Our target was FK506-binding protein 2 from Candida glabrata: SKSKSDGLKFEITKKIPISKCKLKALPGDMVSVHYTGSLAENGKVFDSSLRRNEPIQFKLGAGQVIAGWEQGITGMCLGEKRTLHIPPELAYGSRGAGGVIPPNAVLDFDVELVDIARN

The starting binder was this nanobody, numbered sequentially along the chain: EVQLVESGGGLVQPGGSLRLSCAASGFISSFSYMAWYRQAPGKGRELVAGIDLDGDTNYADSVKGRFTISRDNAKNTLYLQMNSLRPEDTAVYYCAAFKYVVYGPSAEPNYWGQGTLVTVSS

The predicted pose of the binder on its target:
């Protein structure tokens, strides 16, 4: 069978109607995202911007975040929510991340696009 | 800018104890994960112990039962209590912090201290 690297999967958990989707996230945008990340294998939450009450801000398409986020956030409408199911090839692979992410971990992220700054 | 400064290292006999401290210039409650790493001469840097925002801890197998990581948000300080020290624990110990786990193409800590030397005499 195919490897577990079938690519990114996601569900839209809050859809923005087309008539209200005035702006979609594109590479080059400065985006602000609220998120909760968990290990798919056991549901352990390893990070959440909601605990800090502070979204993460980064430039989309600039390699500042894991590849699964770059793929999963591109194309989101402002205000949209998704659950991202990220295979290890689009996250931290066989290395993991310190003691936080074990090797070969599949990651689930609930994400909300809360701002887009475009110049 | 966040700065991490370790202290508490020194020379100790096998079977002894030391307590390492890591003072932060920023609020440690804002980090998703903090950890102690160590680097013995001629070896790579390895994770020793970590603690997340929920207080859940993890330890390298080589130190389980002997080392305890803790944090004191009021004092803005991370600790490593090292008991039953062995010569193989000799290393430079580094404090490290992750503000955002997703940040960066590789999962390296966002901030590192300068290190504190622990020598366990044989």
């Amino acid at each position: 069978s195919k490897s577990k690297s079938d690519g990114l999967k996601f569900e839209i958990t809050k859809k923005i109607p087309i008539s209200k989707c005035k702006l979609k996230a594109l590479p080059g945008d400065m985006v602000s995202v609220h998120y909760t990340g968990s290990l798919a294998e056991n549901g352990k939450v390893f990070d959440s911007s909601l605990r800090r009450n502070e979204p993460i801000q980064f430039k989309l398409g600039a390699g500042q975040v894991i590849a699964g986020w770059e793929q999963g956030i591109t194309g989101m409408c402002l205000g949209e929510k998704r659950t991202l199911h990220i295979p290890p090839e689009l996250a931290y692979g066989s290395r993991g991340a310190g003691g936080v992410i074990p090797p070969n971990a599949v990651l689930d992220f609930d994400v909300e696009l809360v701002d887009i700054a475009r110049n | 800018e966040v700065q991490l400064v370790e202290s508490g290292g020194g020379l100790v006999q096998p079977g002894g104890s030391l307590r390492l401290s890591c003072a932060a210039s920023g609020f440690i409650s804002s980090f998703s994960y903090m950890a102690w790493y160590r680097q013995a001469p001629g070896k790579g840097r390895e994770l020793v112990a970590g603690i997340d925002l929920d207080g859940d801890t993890n330890y390298a197998d080589s130190v389980k039962g002997r080392f305890t990581i803790s944090r004191d948000n009021a004092k803005n300080t991370l600790y490593l209590q090292m008991n039953s020290l062995r010569p193989e624990d000799t290393a430079v110990y580094y404090c490290a912090a992750f503000k955002y786990v997703v940040y960066g193409p590789s999962a390296e800590p966002n901030y590192w201290g300068q290190g504190t030397l622990v020598t366990v005499s044989s």

Every structure and binding outcome here was computed rather than measured.

## Variant 1: Val101Ile

We began in the binder's CDR3 with Val101Ile. The valine lay against target Phe46, Asp47, Val100 and Ile101, with backbone hydrogen bonds to Asp47 and Tyr92. Swapping in isoleucine was predicted to leave an equally good binder. No reliable pose emerged to show where the extra carbon went, and the starting design remained the incumbent.

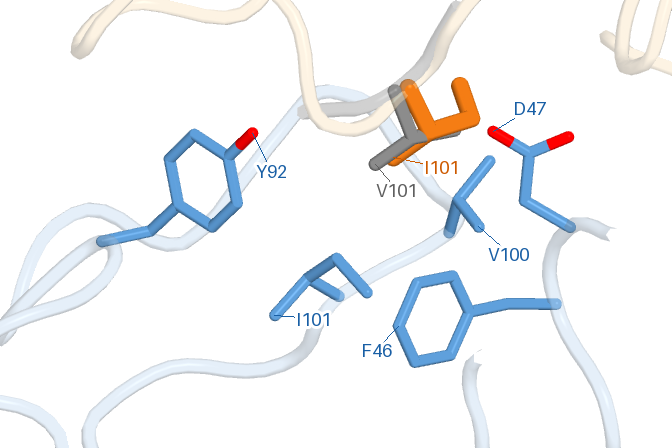
Val101Ile is shown with the old side chain gray, the new one orange, and target Phe46, Asp47 and Tyr92 blue. Only one of the repeated predictions is pictured each time, with dashes for its possible hydrogen bonds; only those that persist from model to model count as bonds in the text.

## Variant 2: Tyr100Arg

Next door, Tyr100Arg replaced a ring resting on target Arg52 and Ile56. It yielded a binder expected to grip less firmly than the incumbent, and was dropped. The pose was uncertain, but a positive charge may have been unwelcome beside target Arg52.

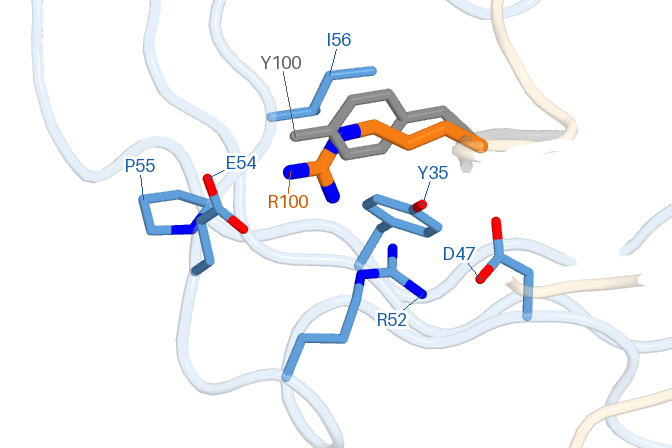
Tyr100Arg appears with target Arg52, Glu54 and Ile56.

## Variant 3: Leu53Gln, Lys99Thr, Tyr100Val

Here binder Leu53 had touched target Arg51, Lys99 had hydrogen-bonded through its backbone to target Arg52, and Tyr100 had covered target Arg52 and Ile56. With all three substituted, the nanobody was predicted to bind far less strongly, so the incumbent stayed. Lost nonpolar surface was a plausible cause, though there was no trustworthy pose and no single substitution could be blamed.

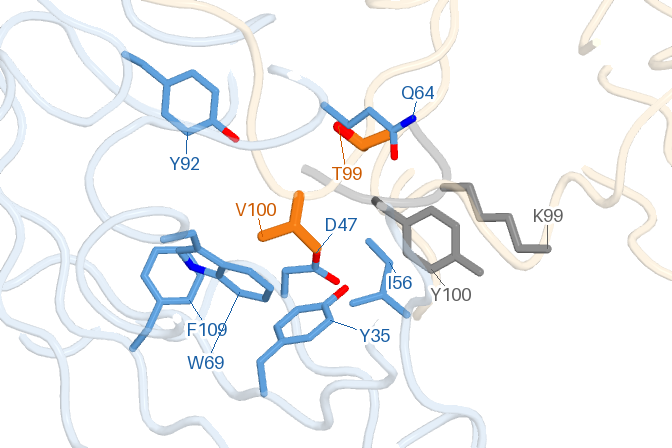
Tyr100Val and Lys99Thr are drawn with target Tyr35, Asp47 and Ile56.

## Variant 4: Tyr100Val, Val101His, Val102Leu

These substitutions changed three consecutive residues, which had reached from target Ile56 past Phe46 to Trp69 and Phe109. Swapping them in left a far weaker predicted binder, which was discarded. The model could not place it confidently; perhaps the larger side chains at 101 and 102 crowded the target's aromatic pocket.

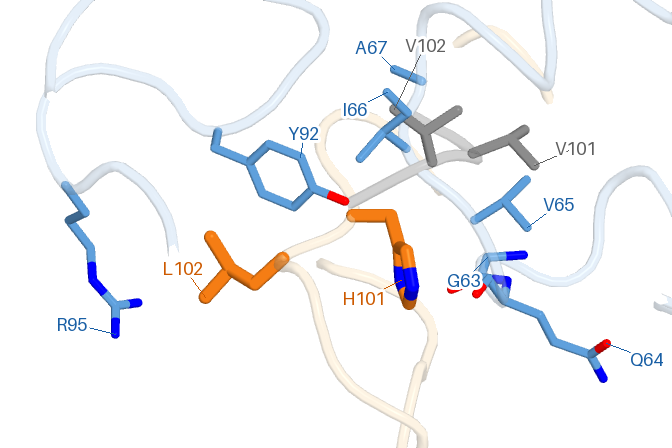
Val101His and Val102Leu appear near target Gln64, Ile66 and Tyr92, with the old binder overlaid on the new pose.

## Variant 5: Ser30Tyr, Asp54Phe, Asp56Trp

Over in CDR2, both aspartates had formed salt bridges with target Lys44, and Asp54 another with target Arg51. In CDR1, Ser30 had only grazed target Arg52. The three aromatics yielded a looser predicted grip and were not kept. No dependable pose resulted, but removing acids from a basic patch was the likely cost.

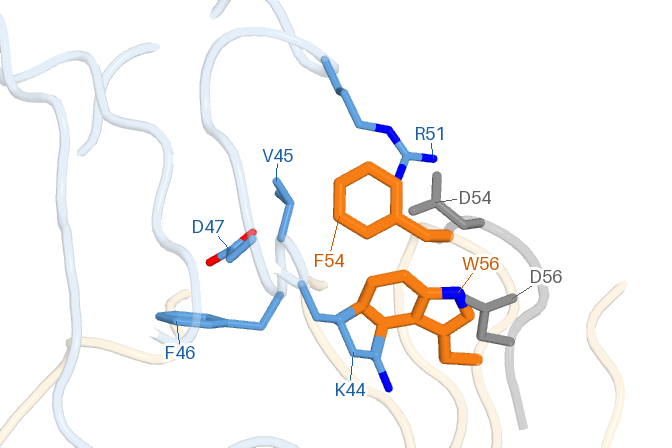
Asp54Phe and Asp56Trp are shown with target Lys44 and Arg51.

## Variant 6: Ser30Asp, Leu53Ser, Phe98Leu

Binder Ser30 had skimmed target Arg52, Leu53 had leaned on target Arg51, and Phe98 had lacked a steady partner. So edited, the nanobody was expected to bind about as strongly, and the incumbent stood. The new Asp30 touched and backbone-bonded to target Arg52, while Ser53 hydrogen-bonded to target Arg51. These gains may have offset losses elsewhere, including binder Lys99's backbone bond.

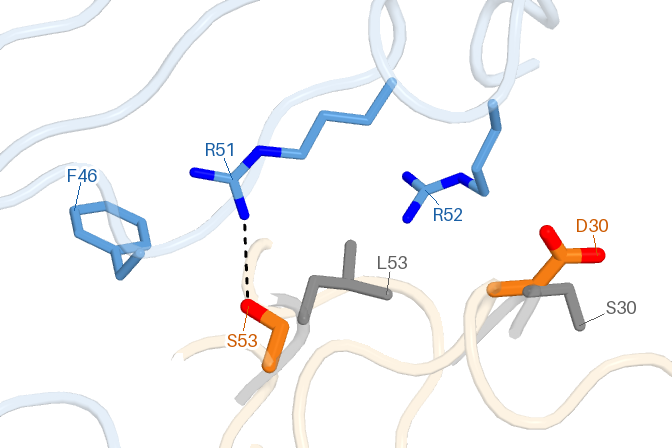
Leu53Ser and Ser30Asp appear with target Phe46, Arg51 and Arg52.

## Variant 7: Ser29Ile, Leu53Ile

Binder Ser29 had made no lasting contact, and Leu53 had met only target Arg51. Swapping in two isoleucines gave a stronger predicted binder, which became the incumbent. Ile53 spread across target Val45, Phe46 and Arg51. Ile29 found no partner, but nearby Phe31 now engaged target Arg51 and Arg52. The beta-branched shape at 53 may have suited that surface, although neither substitution was tested alone.

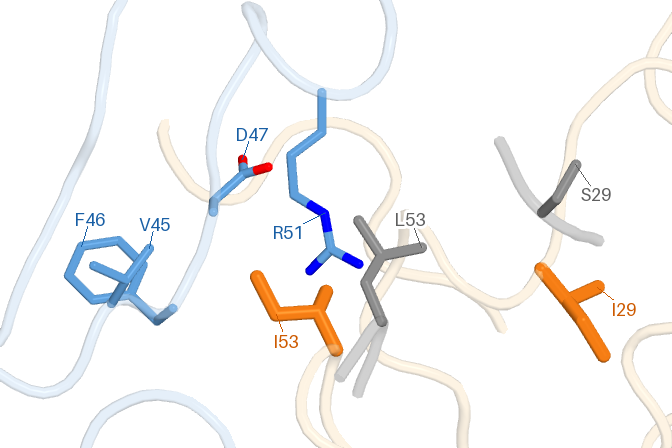
Leu53Ile and Ser29Ile are drawn with target Val45, Phe46 and Arg51.

## Variant 8: Tyr100Trp

Tyr100Trp enlarged the ring lying on target Arg52 and Ile56. It yielded a binder modelled to grip more firmly, and was carried forward. Tryptophan kept both contacts and added target Tyr35, Glu54 and Pro55. Its broad indole probably covered this patch more fully, without the charge that arginine had brought.

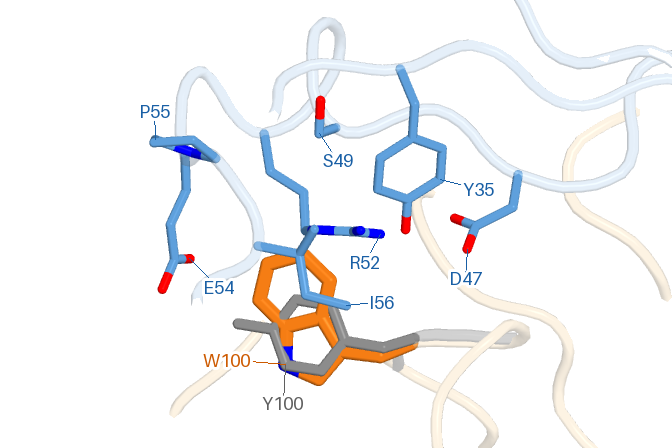
Tyr100Trp is shown among target Tyr35, Arg52, Glu54, Pro55 and Ile56.

## Variant 9: Ile53Leu, Trp100Pro, Ala107Gly

This variant replaced that tryptophan, together with Ile53, on target Val45, Phe46 and Arg51, and Ala107, on target Tyr92 and Ala97. The edited nanobody was predicted to bind about as strongly, leaving the incumbent in place. Leu53 met target Asp47 and Arg51, Pro100 touched only target Ile56, and Gly107 made glancing contacts. New packing by binder Val101 and Tyr103 may have compensated, so a large ring at 100 seemed dispensable in this combination.

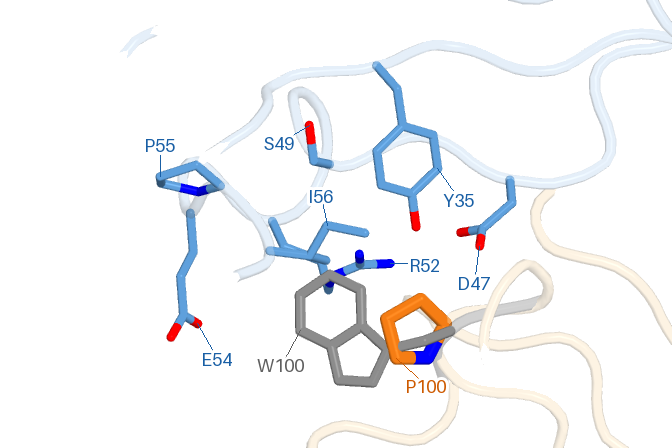
Trp100Pro appears with target Tyr35, Arg52 and Ile56.

## Variant 10: Phe31Tyr, Ser32Gln, Tyr103Leu

Binder Phe31 had engaged target Arg51 and Arg52, Ser32 had brushed the latter, and Tyr103 had rested on target Ile56. Swapping in the trio left a weaker predicted binder, which was set aside. Those contacts survived, and Leu103 even added target Gln64. Binder Tyr33 and Phe98 both lost hold of target Gly98, but the contacts offered no clear culprit.

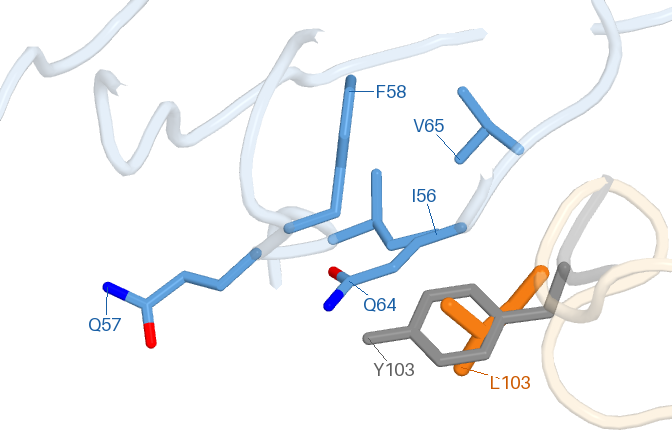
Tyr103Leu is drawn with target Ile56, Gln57 and Gln64.

## Variant 11: Ser30Arg

Ser30Arg changed a CDR1 residue that had no stable target contact in the incumbent. It yielded a binder expected to grip just as firmly, and was not adopted. The arginine found no partner either, which probably explained the indifference.

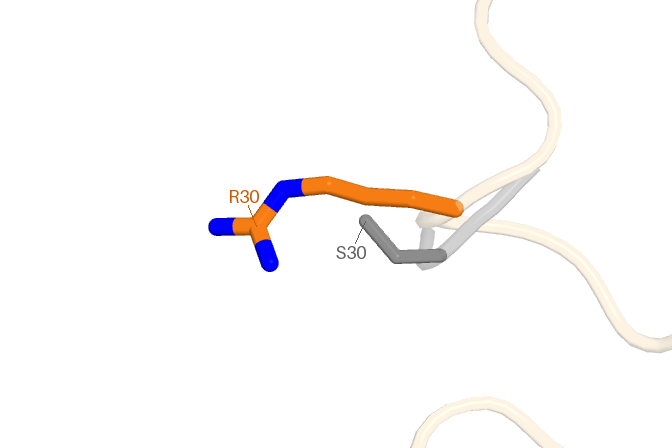
Ser30Arg is shown with no target residue close enough to draw.

## Variant 12: Ser30Arg, Gly104Ser

The same substitution returned alongside Gly104Ser, whose glycine had shared a backbone-to-backbone hydrogen bond with target Gln64. With both, the nanobody was computed to bind about as strongly, and the incumbent held. Ser104's backbone bonded to target Tyr92 instead, suggesting a roughly even trade.

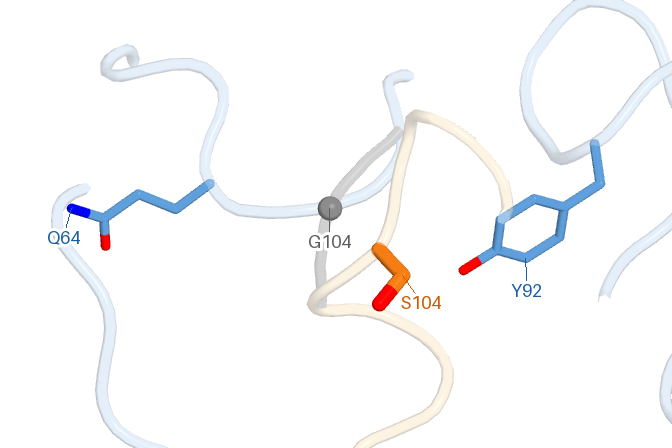
Gly104Ser appears with target Gln64 and Tyr92.

## Variant 13: Tyr103Arg, Gly104Ser, Ala107Gly

In CDR3, Tyr103 had touched target Ile56, Gly104 had bonded to target Gln64, and Ala107 had sat against target Tyr92 and Ala97. Swapping in all three gave a far stronger predicted binder, our new incumbent.

Arg103 stayed on target Ile56 and hydrogen-bonded to the backbone of target Gln57, as its long stem and polar tip allowed. Ser104 and Gly107 made only light contact, while binder Pro105 gained target Gln64 and Val65, and binder Val101 gained target Tyr92. The loop may have settled more snugly. The serine and glycine had each appeared in neutral variants, hinting at the arginine or the combination, but arginine was never tested alone.

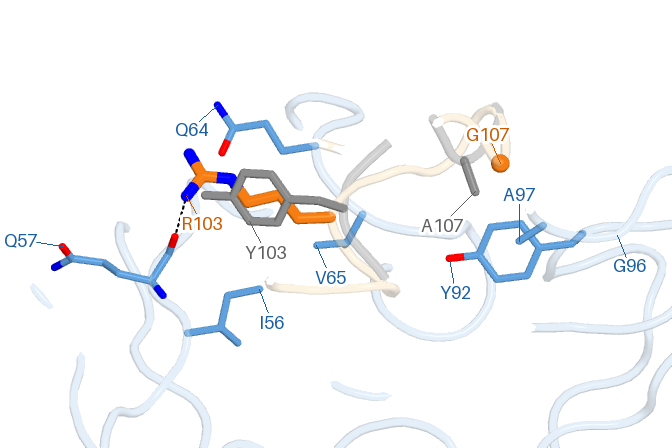
Tyr103Arg and Ala107Gly are shown with target Ile56, Gln57, Tyr92 and Ala97.

## Variant 14: Ser104Phe

Ser104Phe put a ring where serine had just grazed target Gln64 and Tyr92. It yielded a less firm predicted grip, so serine stayed. Phe104 restored the backbone bond to target Gln64, but binder Phe98 lost target Gly98 and binder Val101 lost its packing against target Tyr92. The bulk may have displaced the loop.

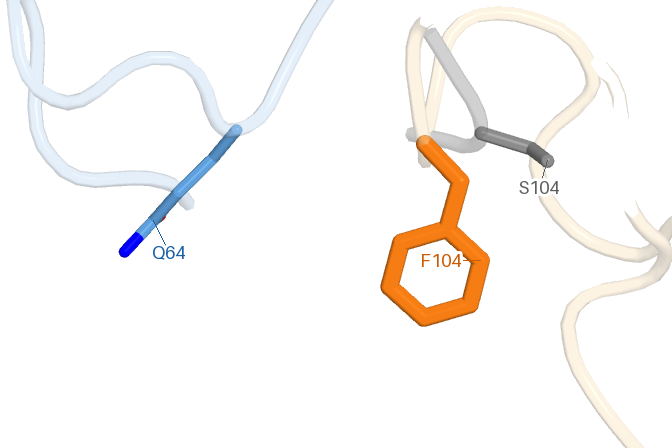
Ser104Phe is drawn beside target Gln64.

## Variant 15: Phe98Asn

By now, binder Phe98 lay across target Ala97, Gly98 and Val100. With Phe98Asn, the nanobody was predicted to bind far less strongly, and the ring was retained. The small, polar asparagine scarcely reached target Val100, so lost hydrophobic cover probably mattered. Leucine had been tolerated in variant 6, but it was nonpolar, and this position had not yet engaged the target.

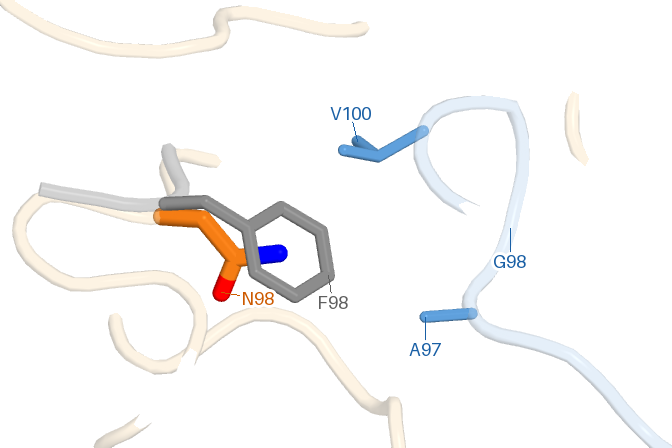
Phe98Asn appears with target Ala97, Gly98 and Val100.

## Variant 16: Ser104Ile

Ser104Ile brought us back to the serine lightly touching target Gln64 and Tyr92. Swapping in isoleucine left a weaker modelled binder, which was dropped. It bonded to the backbone of target Gln64 and packed along Gln64, Val65 and Ile66, yet binder Phe98 and Pro105 both lost contacts. As with phenylalanine, local gains seemed to come at the rest of the loop's expense.

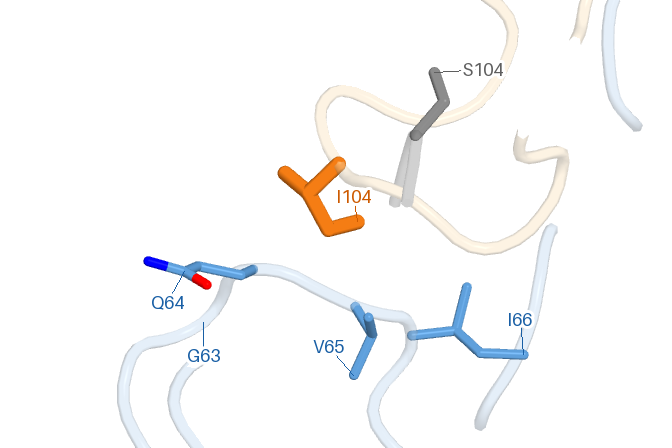
Ser104Ile is shown with target Gln64, Val65 and Ile66.

## Variant 17: Tyr33Gln, Ser106Gln, Glu108Tyr

Binder Tyr33 had hydrogen-bonded to target Gly98's backbone and covered Gly99 and Val100. Binder Ser106 had backbone-bonded to target Arg95, while Glu108 had no regular partner. The substitutions yielded a binder expected to grip far less firmly, and none was kept. Contacts at 106 and 108 were unchanged, but Gln33 bonded to target Phe46's backbone and kept only Val100 of its former partners. Losing the tyrosine was the likeliest cause, though it was not isolated.

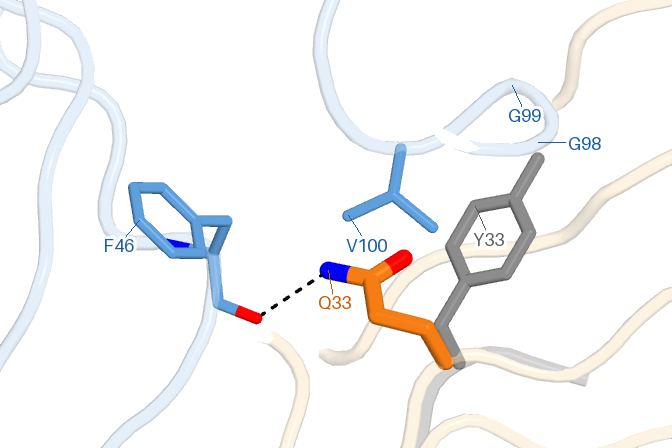
Tyr33Gln is drawn with target Phe46, Gly98, Gly99 and Val100.

## Variant 18: Lys99Val, Val101Leu

Binder Lys99 had a salt bridge to target Glu54 and a backbone bond to Arg52, while binder Val101 nestled among target Phe46, Asp47, Tyr92 and Val100. So edited, the nanobody was predicted to bind slightly less strongly, and the incumbent remained. Val99 kept the backbone bond but lacked the charge, and Leu101 gained target Ile101 while losing Asp47. Either loss could have explained the small decline.

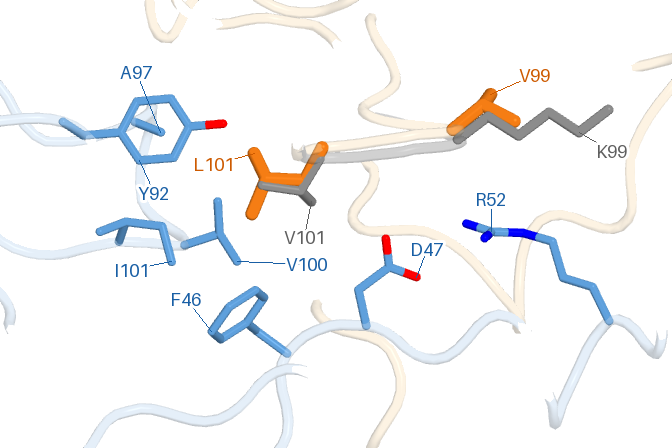
Val101Leu and Lys99Val appear with target Phe46, Asp47, Arg52 and Tyr92.

## Variant 19: Val101Ile

Val101Ile again altered that valine, whose backbone bonded to target Asp47 and Tyr92. Swapping in isoleucine this time left a weaker predicted binder, so valine stayed. Isoleucine kept every contact and added target Ala97 and Ile101, so the contacts did not explain the result. Since the same substitution had been neutral at the start, the remodelled loop may have had less room to spare.

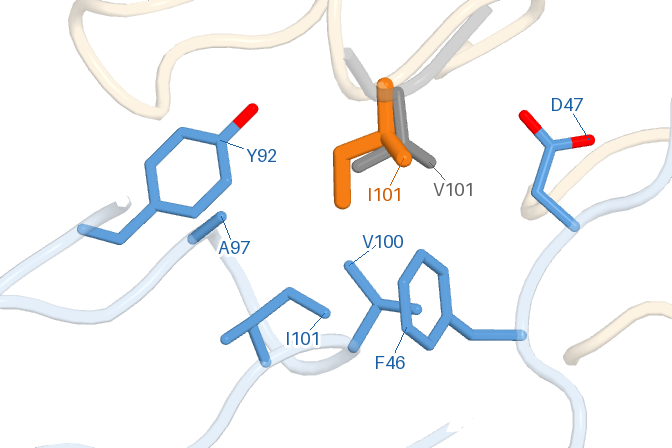
Val101Ile is shown among target Phe46, Asp47, Tyr92, Ala97 and Ile101.

## What the predictions favored

The best design overall was variant 13, carrying Ser29Ile, Leu53Ile, Tyr100Trp, Tyr103Arg, Gly104Ser and Ala107Gly. It had a confidently modelled interface and was predicted to bind far more strongly than the start.

Its sequence was: EVQLVESGGGLVQPGGSLRLSCAASGFIISFSYMAWYRQAPGKGRELVAGIDIDGDTNYADSVKGRFTISRDNAKNTLYLQMNSLRPEDTAVYYCAAFKWVVRSPSGEPNYWGQGTLVTVSS

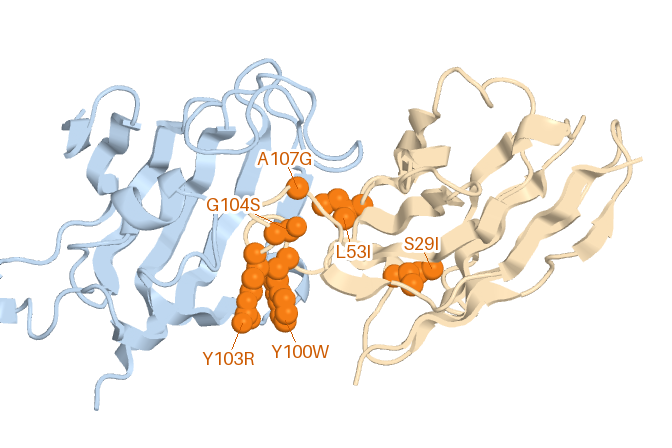
The final complex shows the target in pale blue and the binder in pale orange, with side chains that differ from the start as orange spheres.

So what did this target want? At the centre, the predictions favored compact hydrophobic residues: binder Val101 against target Phe46 and Tyr92, and binder Val102 against target Trp69 and Phe109. Around them, they favored aromatics at binder 33 and 98 over the target's Ala97 to Val100 loop, and acids at binder 52, 54 and 56 facing the basic patch of target Lys44 and Arg51. Tryptophan outdid tyrosine at binder 100, while isoleucine at 53, arginine at 103 and glycine at 107 belonged to favorable combinations.

The predictions argued against arginine at binder 100, bulk at 104, and, once the loop was remodelled, a small polar residue at 98 or anything larger than valine at 101. On the less direct evidence of combined substitutions, they also disfavored giving up binder Tyr33 or the CDR2 acids.